User: The target is SdpR, a bacterial transcriptional repressor. What site does the minibinder face?

Target sequence: MVDGFAVLADDTRRRILDLLRQAPRDVGEIVRALGLSQPNVSKHLRVLREAGLVEAGVEGRRRVYRLTDVPLRDVEEWLRPYRERWVRHFDALEEHLDRRRAHRESETETETEAETDADGAEADR

Starting binder: MSLREELKEEVREIIIILLLSNKEEIKKEYRKQKGEGAEDITDEDYEKIADWYADMIVDRLLQ

A model of the two together, with the target as the first chain:
Amino acid sequence: MVDGFAVLADDTRRRILDLLRQAPRDVGEIVRALGLSQPNVSKHLRVLREAGLVEAGVEGRRRVYRLTDVPLRDVEEWLRPYRERWVRHFDALEEHLDRRRAHRESETETETEAETDADGAEADR
Amino acid sequence: MSLREELKEEVREIIIILLLSNKEEIKKEYRKQKGEGAEDITDEDYEKIADWYADMIVDRLLQ
């Protein structure tokens, strides 16, 4: 976990990881996208791979890199007590939006009915 | 503010706490990777780390 944090302190490595979030990529694609030298990119990829953030694979004749799940999984585990709260927050937000929509529809009808009902009730008193 | 943005801000704040709780260990590991004489991790770097992780986590939560 700490290794992943330290590795992400480097701006170039974050830029590489952002590219890999989109799709697996070979070194040439990363070099072109970032405008860096191939030795520089390869050095960063080694650090990322040794920290467990990326893994290398083979697609046909290409060696491609992709994000791993390991460091993210460690952070997610640390956040597990909060995930239940987020789920409830999402449900509450969805319920709030449903009430707002129903209130708007009811507001139109209620204004007509409430004026009639309210006038009637007060008149009786 | 959208649901995604609300969740991201909450996740980011929590990750900042995690980073600060491990600040000395992260600094030690960063120096090890960069070598002696490298500049230390800045407060801005911690914010960028938290932002990156928060995006990753929120995207997975909302998939």

Expert: The site is mostly helical. Target Phe5, Leu8, Ala9, Leu72, Trp78, Leu79 and Trp86 offer nonpolar surface to the binder's two helices, alongside charged groups such as target Arg14, Asp18, Arg21 and Glu76. All structures and outcomes here are a model's predictions, plausible but untested by experiment.

User: The starting binder is our reference. What happens with phenylalanine in place of its Leu18, serine in place of Tyr30 and asparagine in place of Lys34?

Expert: This candidate is predicted to boost binding and becomes the reference. In the first helix, Phe18 keeps leucine's contacts with target Met1, Phe5 and Trp78, a patch that plausibly suits an aromatic ring. Ser30 only grazes target Ala9, where tyrosine packs, and Asn34 trades a salt bridge with target Asp10 for a hydrogen bond to target Arg13. No single change can take the credit.

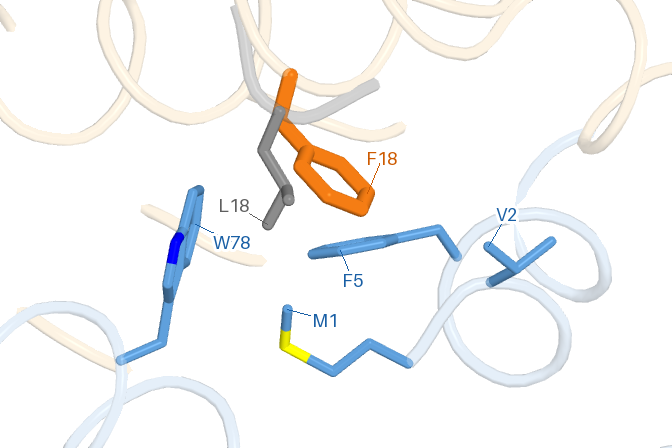
Phenylalanine (new, orange) in place of Leu18 (old, gray), with target Met1, Val2, Phe5 and Trp78 in blue. Throughout, dashed lines are the polar contacts of just the one model drawn; some don't hold up in repeat predictions, and the text doesn't count them.

User: What about tyrosine in place of Glu10, isoleucine in place of Asp45 and phenylalanine in place of Tyr53?

Expert: Predicted affinity is far lower. Tyr10 still meets target Trp86 but cannot keep glutamate's salt bridge to target Arg85. In the second helix, Phe53 lacks the hydroxyl that bonds to the backbone of target Gly4. These losses may outweigh Ile45's closer fit against target Ala9.

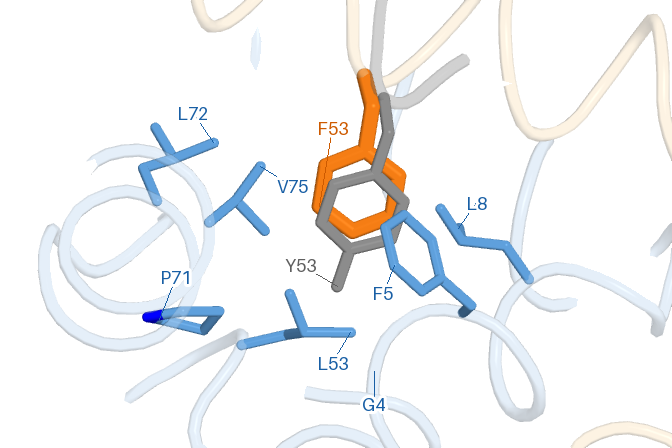
Phenylalanine in place of Tyr53, near target Gly4, Phe5, Leu8 and Val75.

User: And tyrosine in place of Ser30, with aspartate in place of Lys48?

Expert: The candidate comes out far behind. Aspartate might be expected to relieve lysine's repulsion with target Arg14, but the model cannot place this binder reliably, so contacts offer no explanation.

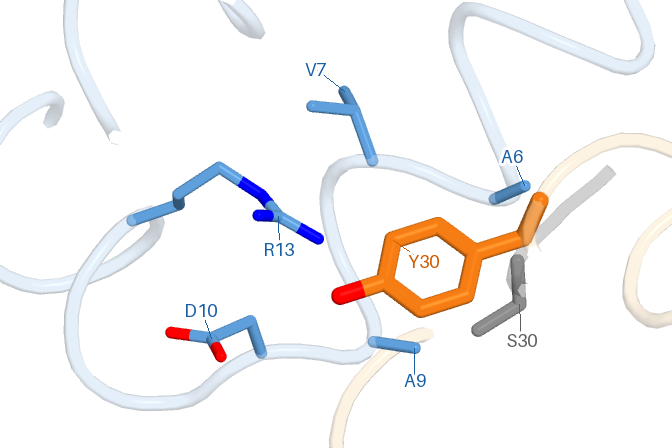
Tyrosine in place of Ser30, overlaid on the earlier pose near target Ala6, Ala9 and Asp10.

User: Phenylalanine in place of Ile14, methionine in place of Gln33 and phenylalanine in place of Asp45?

Expert: Binding is much less likely, by the model, and the pose is uncertain. The reference's Ile14 sits among target Trp78, Leu79, Tyr82 and Trp86; crowding there is only a guess.

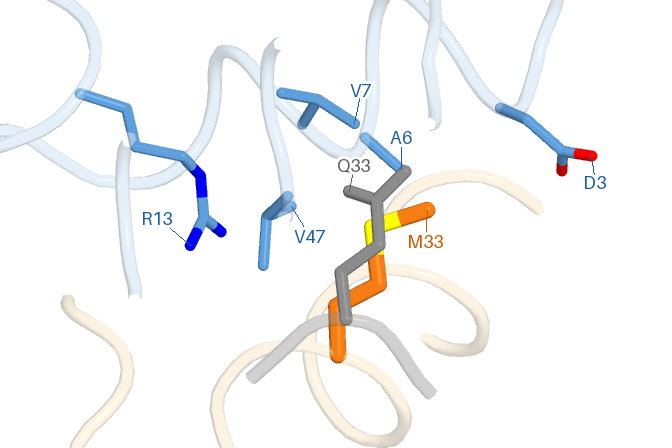
Methionine in place of Gln33, near target Asp3, Val7 and Val47.

User: How about leucine in place of Glu10, lysine in place of Arg60 and tyrosine in place of Leu62?

Expert: These are predicted to diminish binding sharply. Leu10 gives up the salt bridge to target Arg85, and Lys60, though still positive, loses those to target Asp69 and Glu76, perhaps for want of arginine's reach. Tyr62 finds no lasting partner.

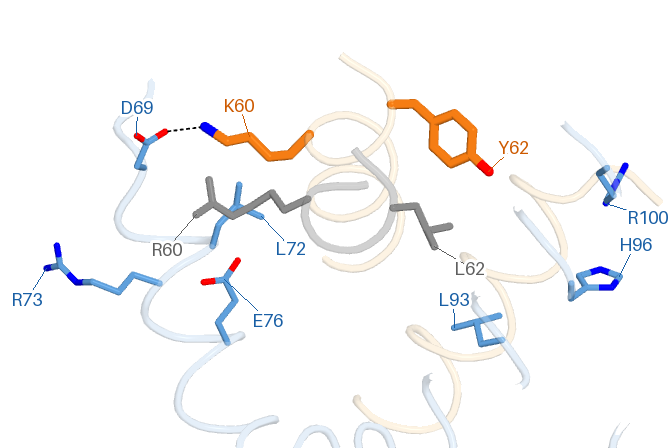
Lysine in place of Arg60 and tyrosine in place of Leu62, with target Asp69, Glu76 and His96.

User: Aspartate in place of Glu29, and leucine in place of both Asp45 and Asp55?

Expert: Predicted affinity falls steeply. In the reference, Glu29 lies near the like-charged target Asp3, while the two aspartates only brush the target. With no dependable pose for the candidate, the cause is unclear.

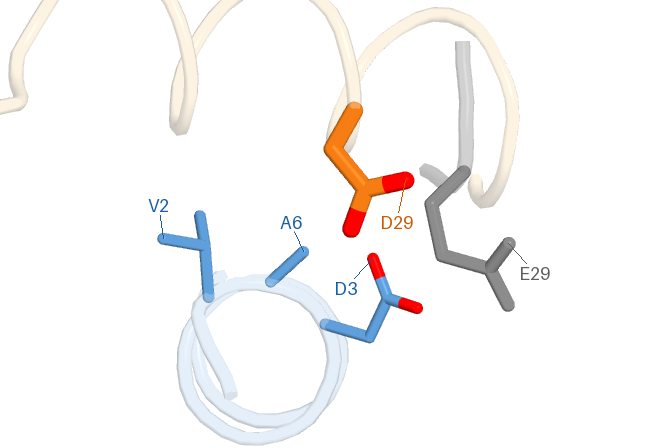
Aspartate in place of Glu29, beside target Val2, Asp3 and Ala6.

User: What of lysine in place of Leu3, valine in place of Ile26 and phenylalanine in place of Tyr53?

Expert: This comes out far behind in the prediction. Position 3 shifts from target Ala92 and Leu93 to target Phe90, while Val26 retains target Val2 and Ala6. Phe53 again loses target Gly4 and Leu72, but its own effect is not isolated.

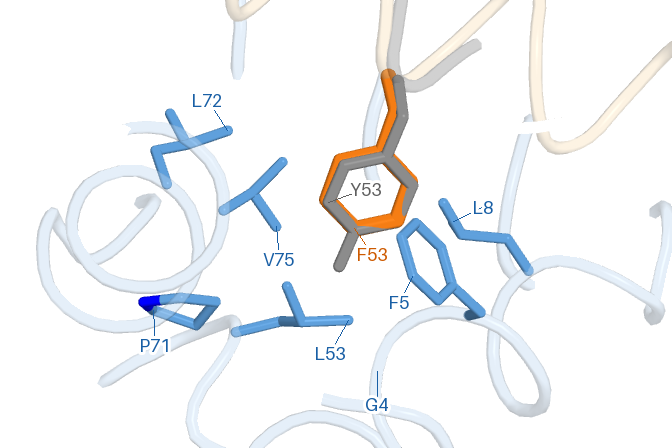
Phenylalanine in place of Tyr53, near target Gly4, Leu8 and Leu72.

User: Phenylalanine in place of Val11, glutamate in place of Ile26 and glutamine in place of Asp55?

Expert: Modelled affinity is much lower. Phe11 adds target Leu79 and Gln55 leans on target Arg21, but position 26 leaves target Val2 and Ala6 for target Phe5. A charge against that nonpolar surface may be costly.

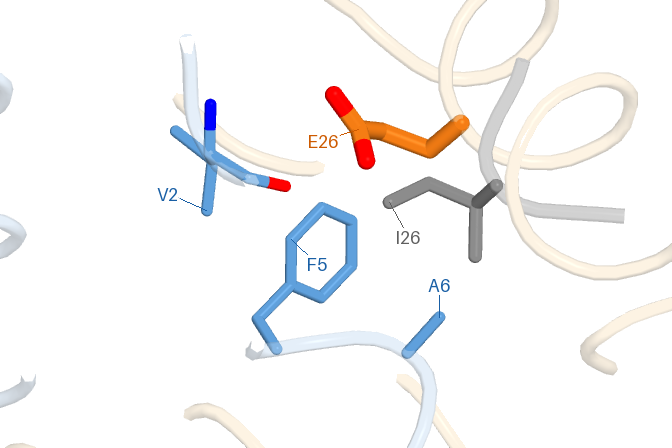
Glutamate in place of Ile26, beside target Val2, Phe5 and Ala6.

User: Lysine in place of Leu3, proline in place of Ile14 and phenylalanine in place of Arg60?

Expert: The set is predicted to diminish binding. Lys3 has no steady partner, and Pro14 loses target Trp78 and may distort the first helix. Phe60 reaches target Ala92, Leu93 and His96 but forfeits arginine's salt bridges.

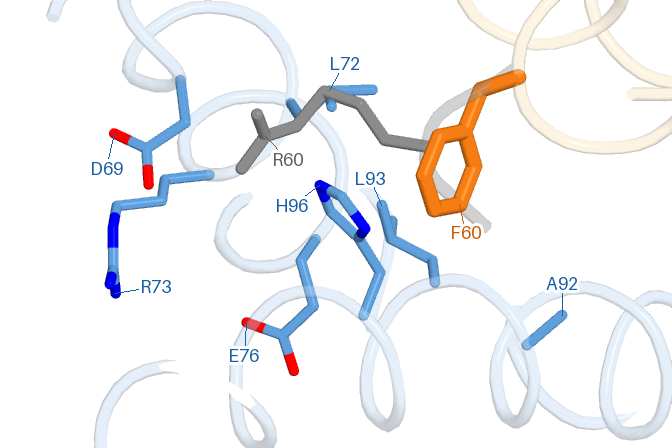
Phenylalanine in place of Arg60, with target Leu72, Glu76, Leu93 and His96.

User: And glycine in place of Glu10, with methionine in place of Ile49?

Expert: That candidate is far less likely to bind, by the model. Met49 keeps target Phe5, Leu8 and Ala9. Gly10 loses the bridge to target Arg85 and most contact with target Trp86, and its flexibility could loosen the helix.

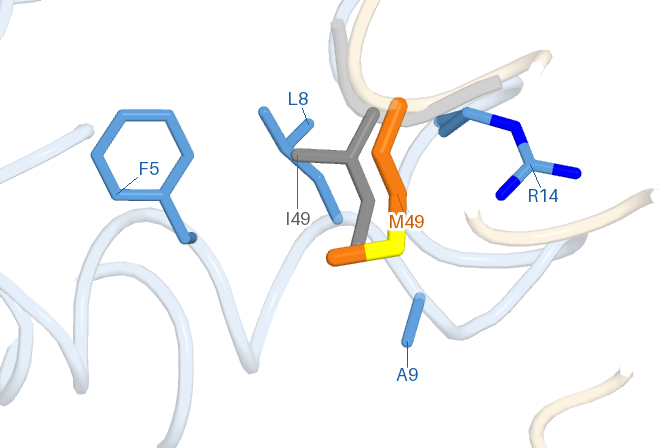
Methionine in place of Ile49, beside target Phe5, Leu8 and Ala9.

User: Phenylalanine in place of Trp52, serine in place of Tyr53 and glutamate in place of Gln63?

Expert: Predicted affinity is about unchanged, so the reference stays. Phe52 still rests on target Leu8 and Leu17, without tryptophan's hydrogen bond to target Asp18. Ser53 retains only target Phe5, and Glu63 lets go of target Arg100. Tyrosine's ring and its bond to target Gly4 thus appear dispensable here.

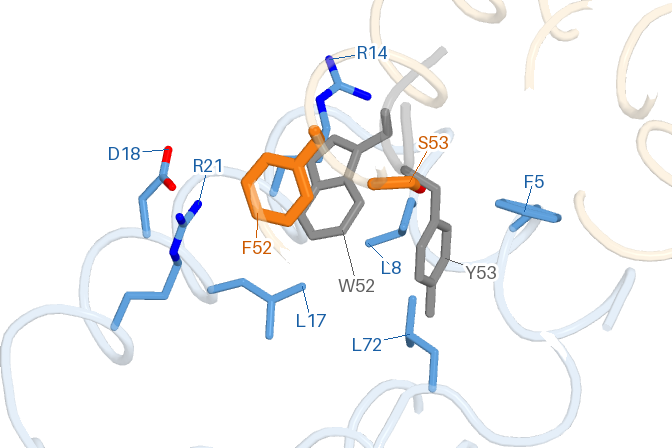
Phenylalanine in place of Trp52 and serine in place of Tyr53, near target Phe5, Leu8 and Asp18.

User: Valine in place of Ile49, glutamine in place of Asp55 and histidine in place of Arg60?

Expert: The prediction puts this far behind, with no trustworthy pose. Shorter, mostly neutral histidine would probably struggle to replace arginine's salt bridges, though no contacts confirm it.

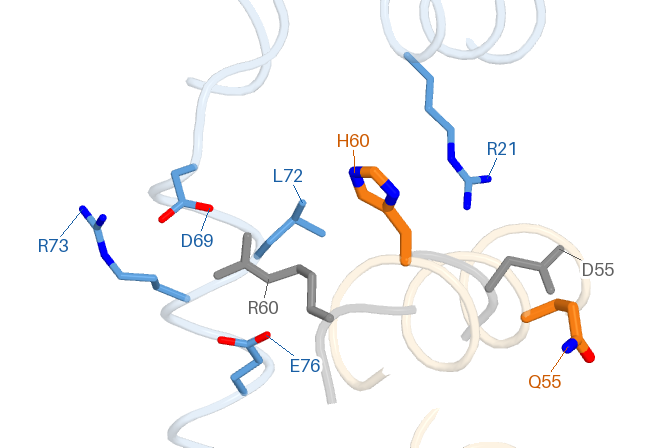
Histidine in place of Arg60 and glutamine in place of Asp55, overlaid on the earlier pose near target Arg21, Asp69 and Glu76.

User: How about isoleucine in place of Gln33 and leucine in place of Ile49?

Expert: Predicted affinity is higher, making this the reference. Ile33 drops glutamine's hydrogen bonds to the target backbone but stays against target Ala6, Val7 and Val47, which may prefer a nonpolar neighbor. Leu49 keeps target Phe5, Leu8 and Ala9. Binder Lys48 also parts from target Arg14, possibly easing repulsion.

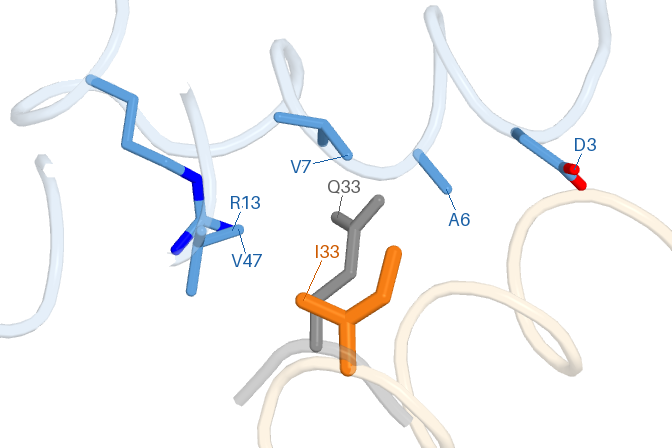
Isoleucine in place of Gln33, beside target Ala6, Val7 and Val47.

User: Isoleucine in place of Leu19 and arginine in place of Lys48?

Expert: The pair is predicted to diminish binding. Ile19 still touches target Phe5, but Arg48 brings positive charge back toward target Arg14, a plausible penalty.

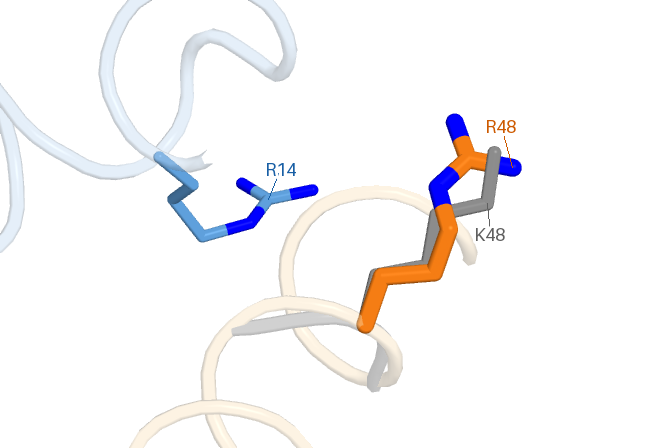
Arginine in place of Lys48, near target Arg14.

User: Leucine in place of Ile14, serine in place of Phe18 and valine in place of Tyr53?

Expert: Binding is less likely, by the model. Leu14 exchanges target Trp78 and Leu79 for target Trp86. Ser18 hydrogen-bonds to target Trp78 but abandons target Met1, Val2 and Phe5, and Val53 hardly reaches the target. Thinner nonpolar packing may be responsible.

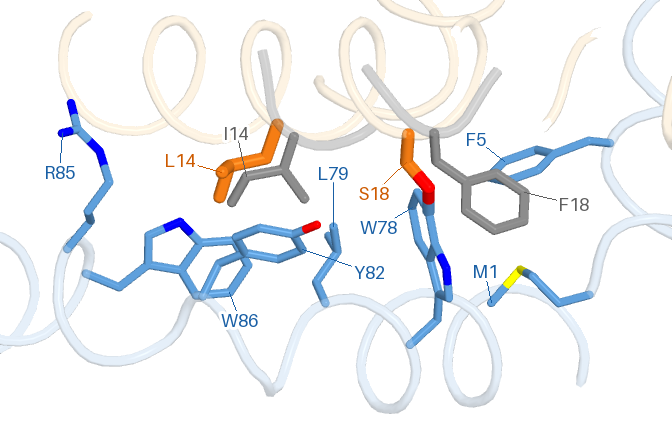
Leucine in place of Ile14 and serine in place of Phe18, with target Phe5, Trp78 and Trp86.

User: Asparagine in place of Glu10, isoleucine in place of Phe18 and phenylalanine in place of Ile41?

Expert: Computed affinity is far lower. Ile18 loses target Met1 and Val2, while Phe41, in the loop, keeps target Ala9. Asn10 makes no lasting contact, but Glu10 scarcely touches the target in this reference, so a lost bridge to the target cannot explain this result.

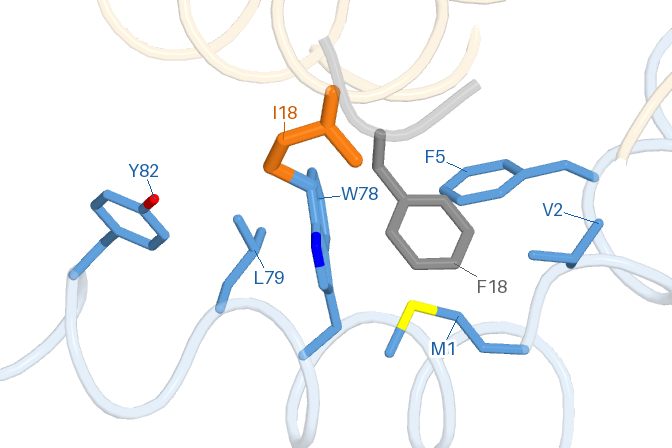
Isoleucine in place of Phe18, near target Met1, Val2, Phe5 and Trp78.

User: What about leucine in place of Glu6, arginine in place of Ile14 and isoleucine in place of Leu49?

Expert: This comes out behind in the prediction. Leu6 gains target Phe90 and Ile49 keeps leucine's partners, but Arg14 loses target Trp78 and sets a charge among largely nonpolar side chains, which is probably unfavorable. Binder Lys48 also nears target Arg14 again.

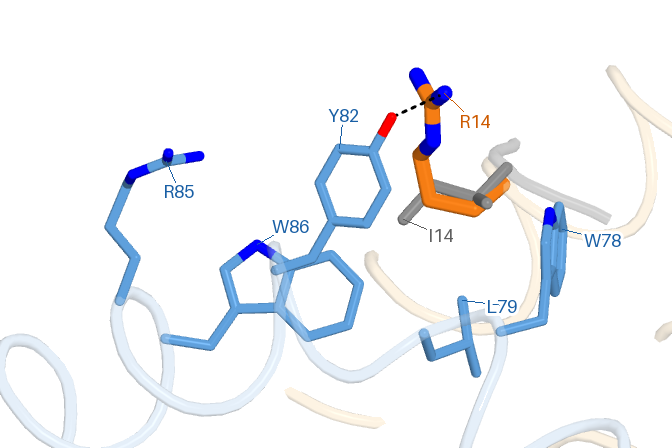
Arginine in place of Ile14, with target Trp78, Leu79, Tyr82 and Trp86.

User: Leucine in place of Ile41, alanine in place of Tyr53 and valine in place of Met56?

Expert: These changes are predicted to boost binding and join the reference. Leu41 keeps target Ala9, and Val56 keeps target Arg21 and Leu72. Ala53 gives up tyrosine's packing against target Phe5, Leu8 and Val75, and binder Arg60 loses its bridge to target Asp69. The contacts do not explain the gain.

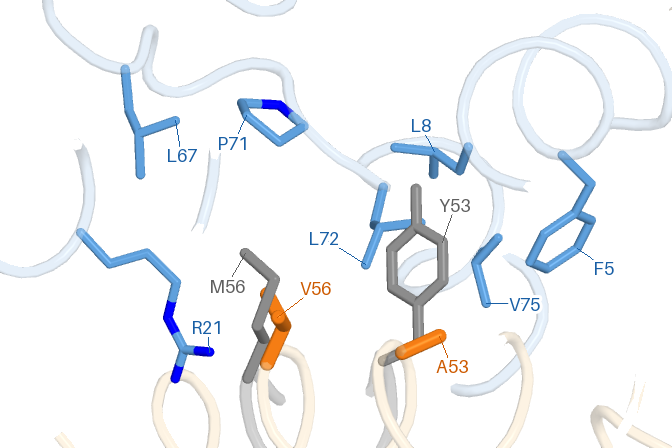
Alanine in place of Tyr53 and valine in place of Met56, near target Phe5, Arg21 and Leu72.

User: Lysine in place of Leu3 and methionine in place of Leu61?

Expert: The prediction is about level, and the reference stands. Lys3 leaves target Ala92 and Leu93 and forms a salt bridge with target Glu94. Met61 trades a backbone hydrogen bond to target Arg100 for contact with target Arg83 and Trp86. Gains and losses may cancel.

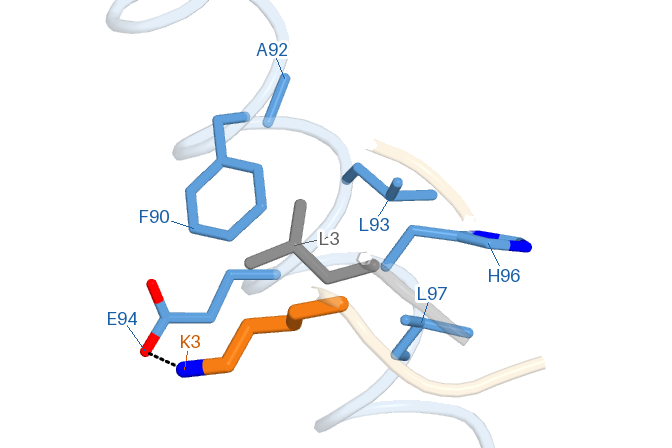
Lysine in place of Leu3, near target Phe90, Leu93 and Glu94.

User: Which design is best overall?

Expert: The current reference, whose predicted affinity is far higher than the starting binder's and whose interface is confidently modelled. It carries Phe18, Ser30, Ile33, Asn34, Leu41, Leu49, Ala53 and Val56.

Final binder: MSLREELKEEVREIIIIFLLSNKEEIKKESRKINGEGAEDLTDEDYEKLADWAADVIVDRLLQ

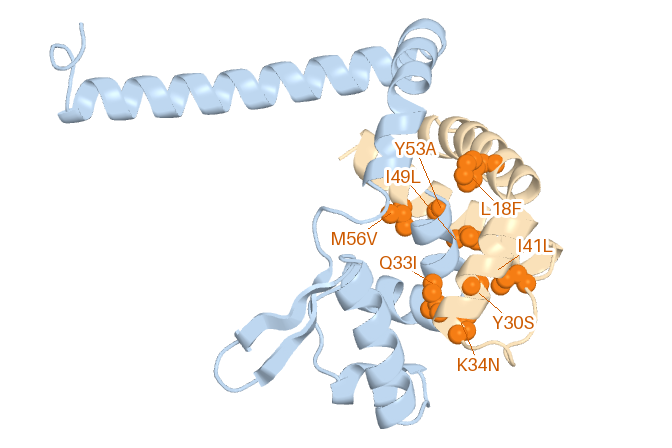
The final complex, with the target pale blue, the binder pale orange and changed side chains as orange spheres.

User: What does this target want from a binder?

Expert: The predictions favor broad nonpolar packing. On the first helix, that means isoleucine at 14 against target Trp78, Leu79, Tyr82 and Trp86, an aromatic ring at 18 by target Phe5, and aliphatic side chains at 26 and 33 around target Ala6. On the second, Leu49 and Trp52 cover target Leu8, Val56 and Ile57 meet target Leu72, and position 53 can be small. Polar partners complete the interface: Asn34 with target Arg13, Asp59 with target Arg21, and Arg60 with target Glu76.

The predictions disfavor charge at 14 or 26, proline at 14, a smaller side chain at 18, arginine at 48, phenylalanine at 53, and replacing Glu10 or Arg60. Because every candidate combines changes, each of these preferences remains an inference.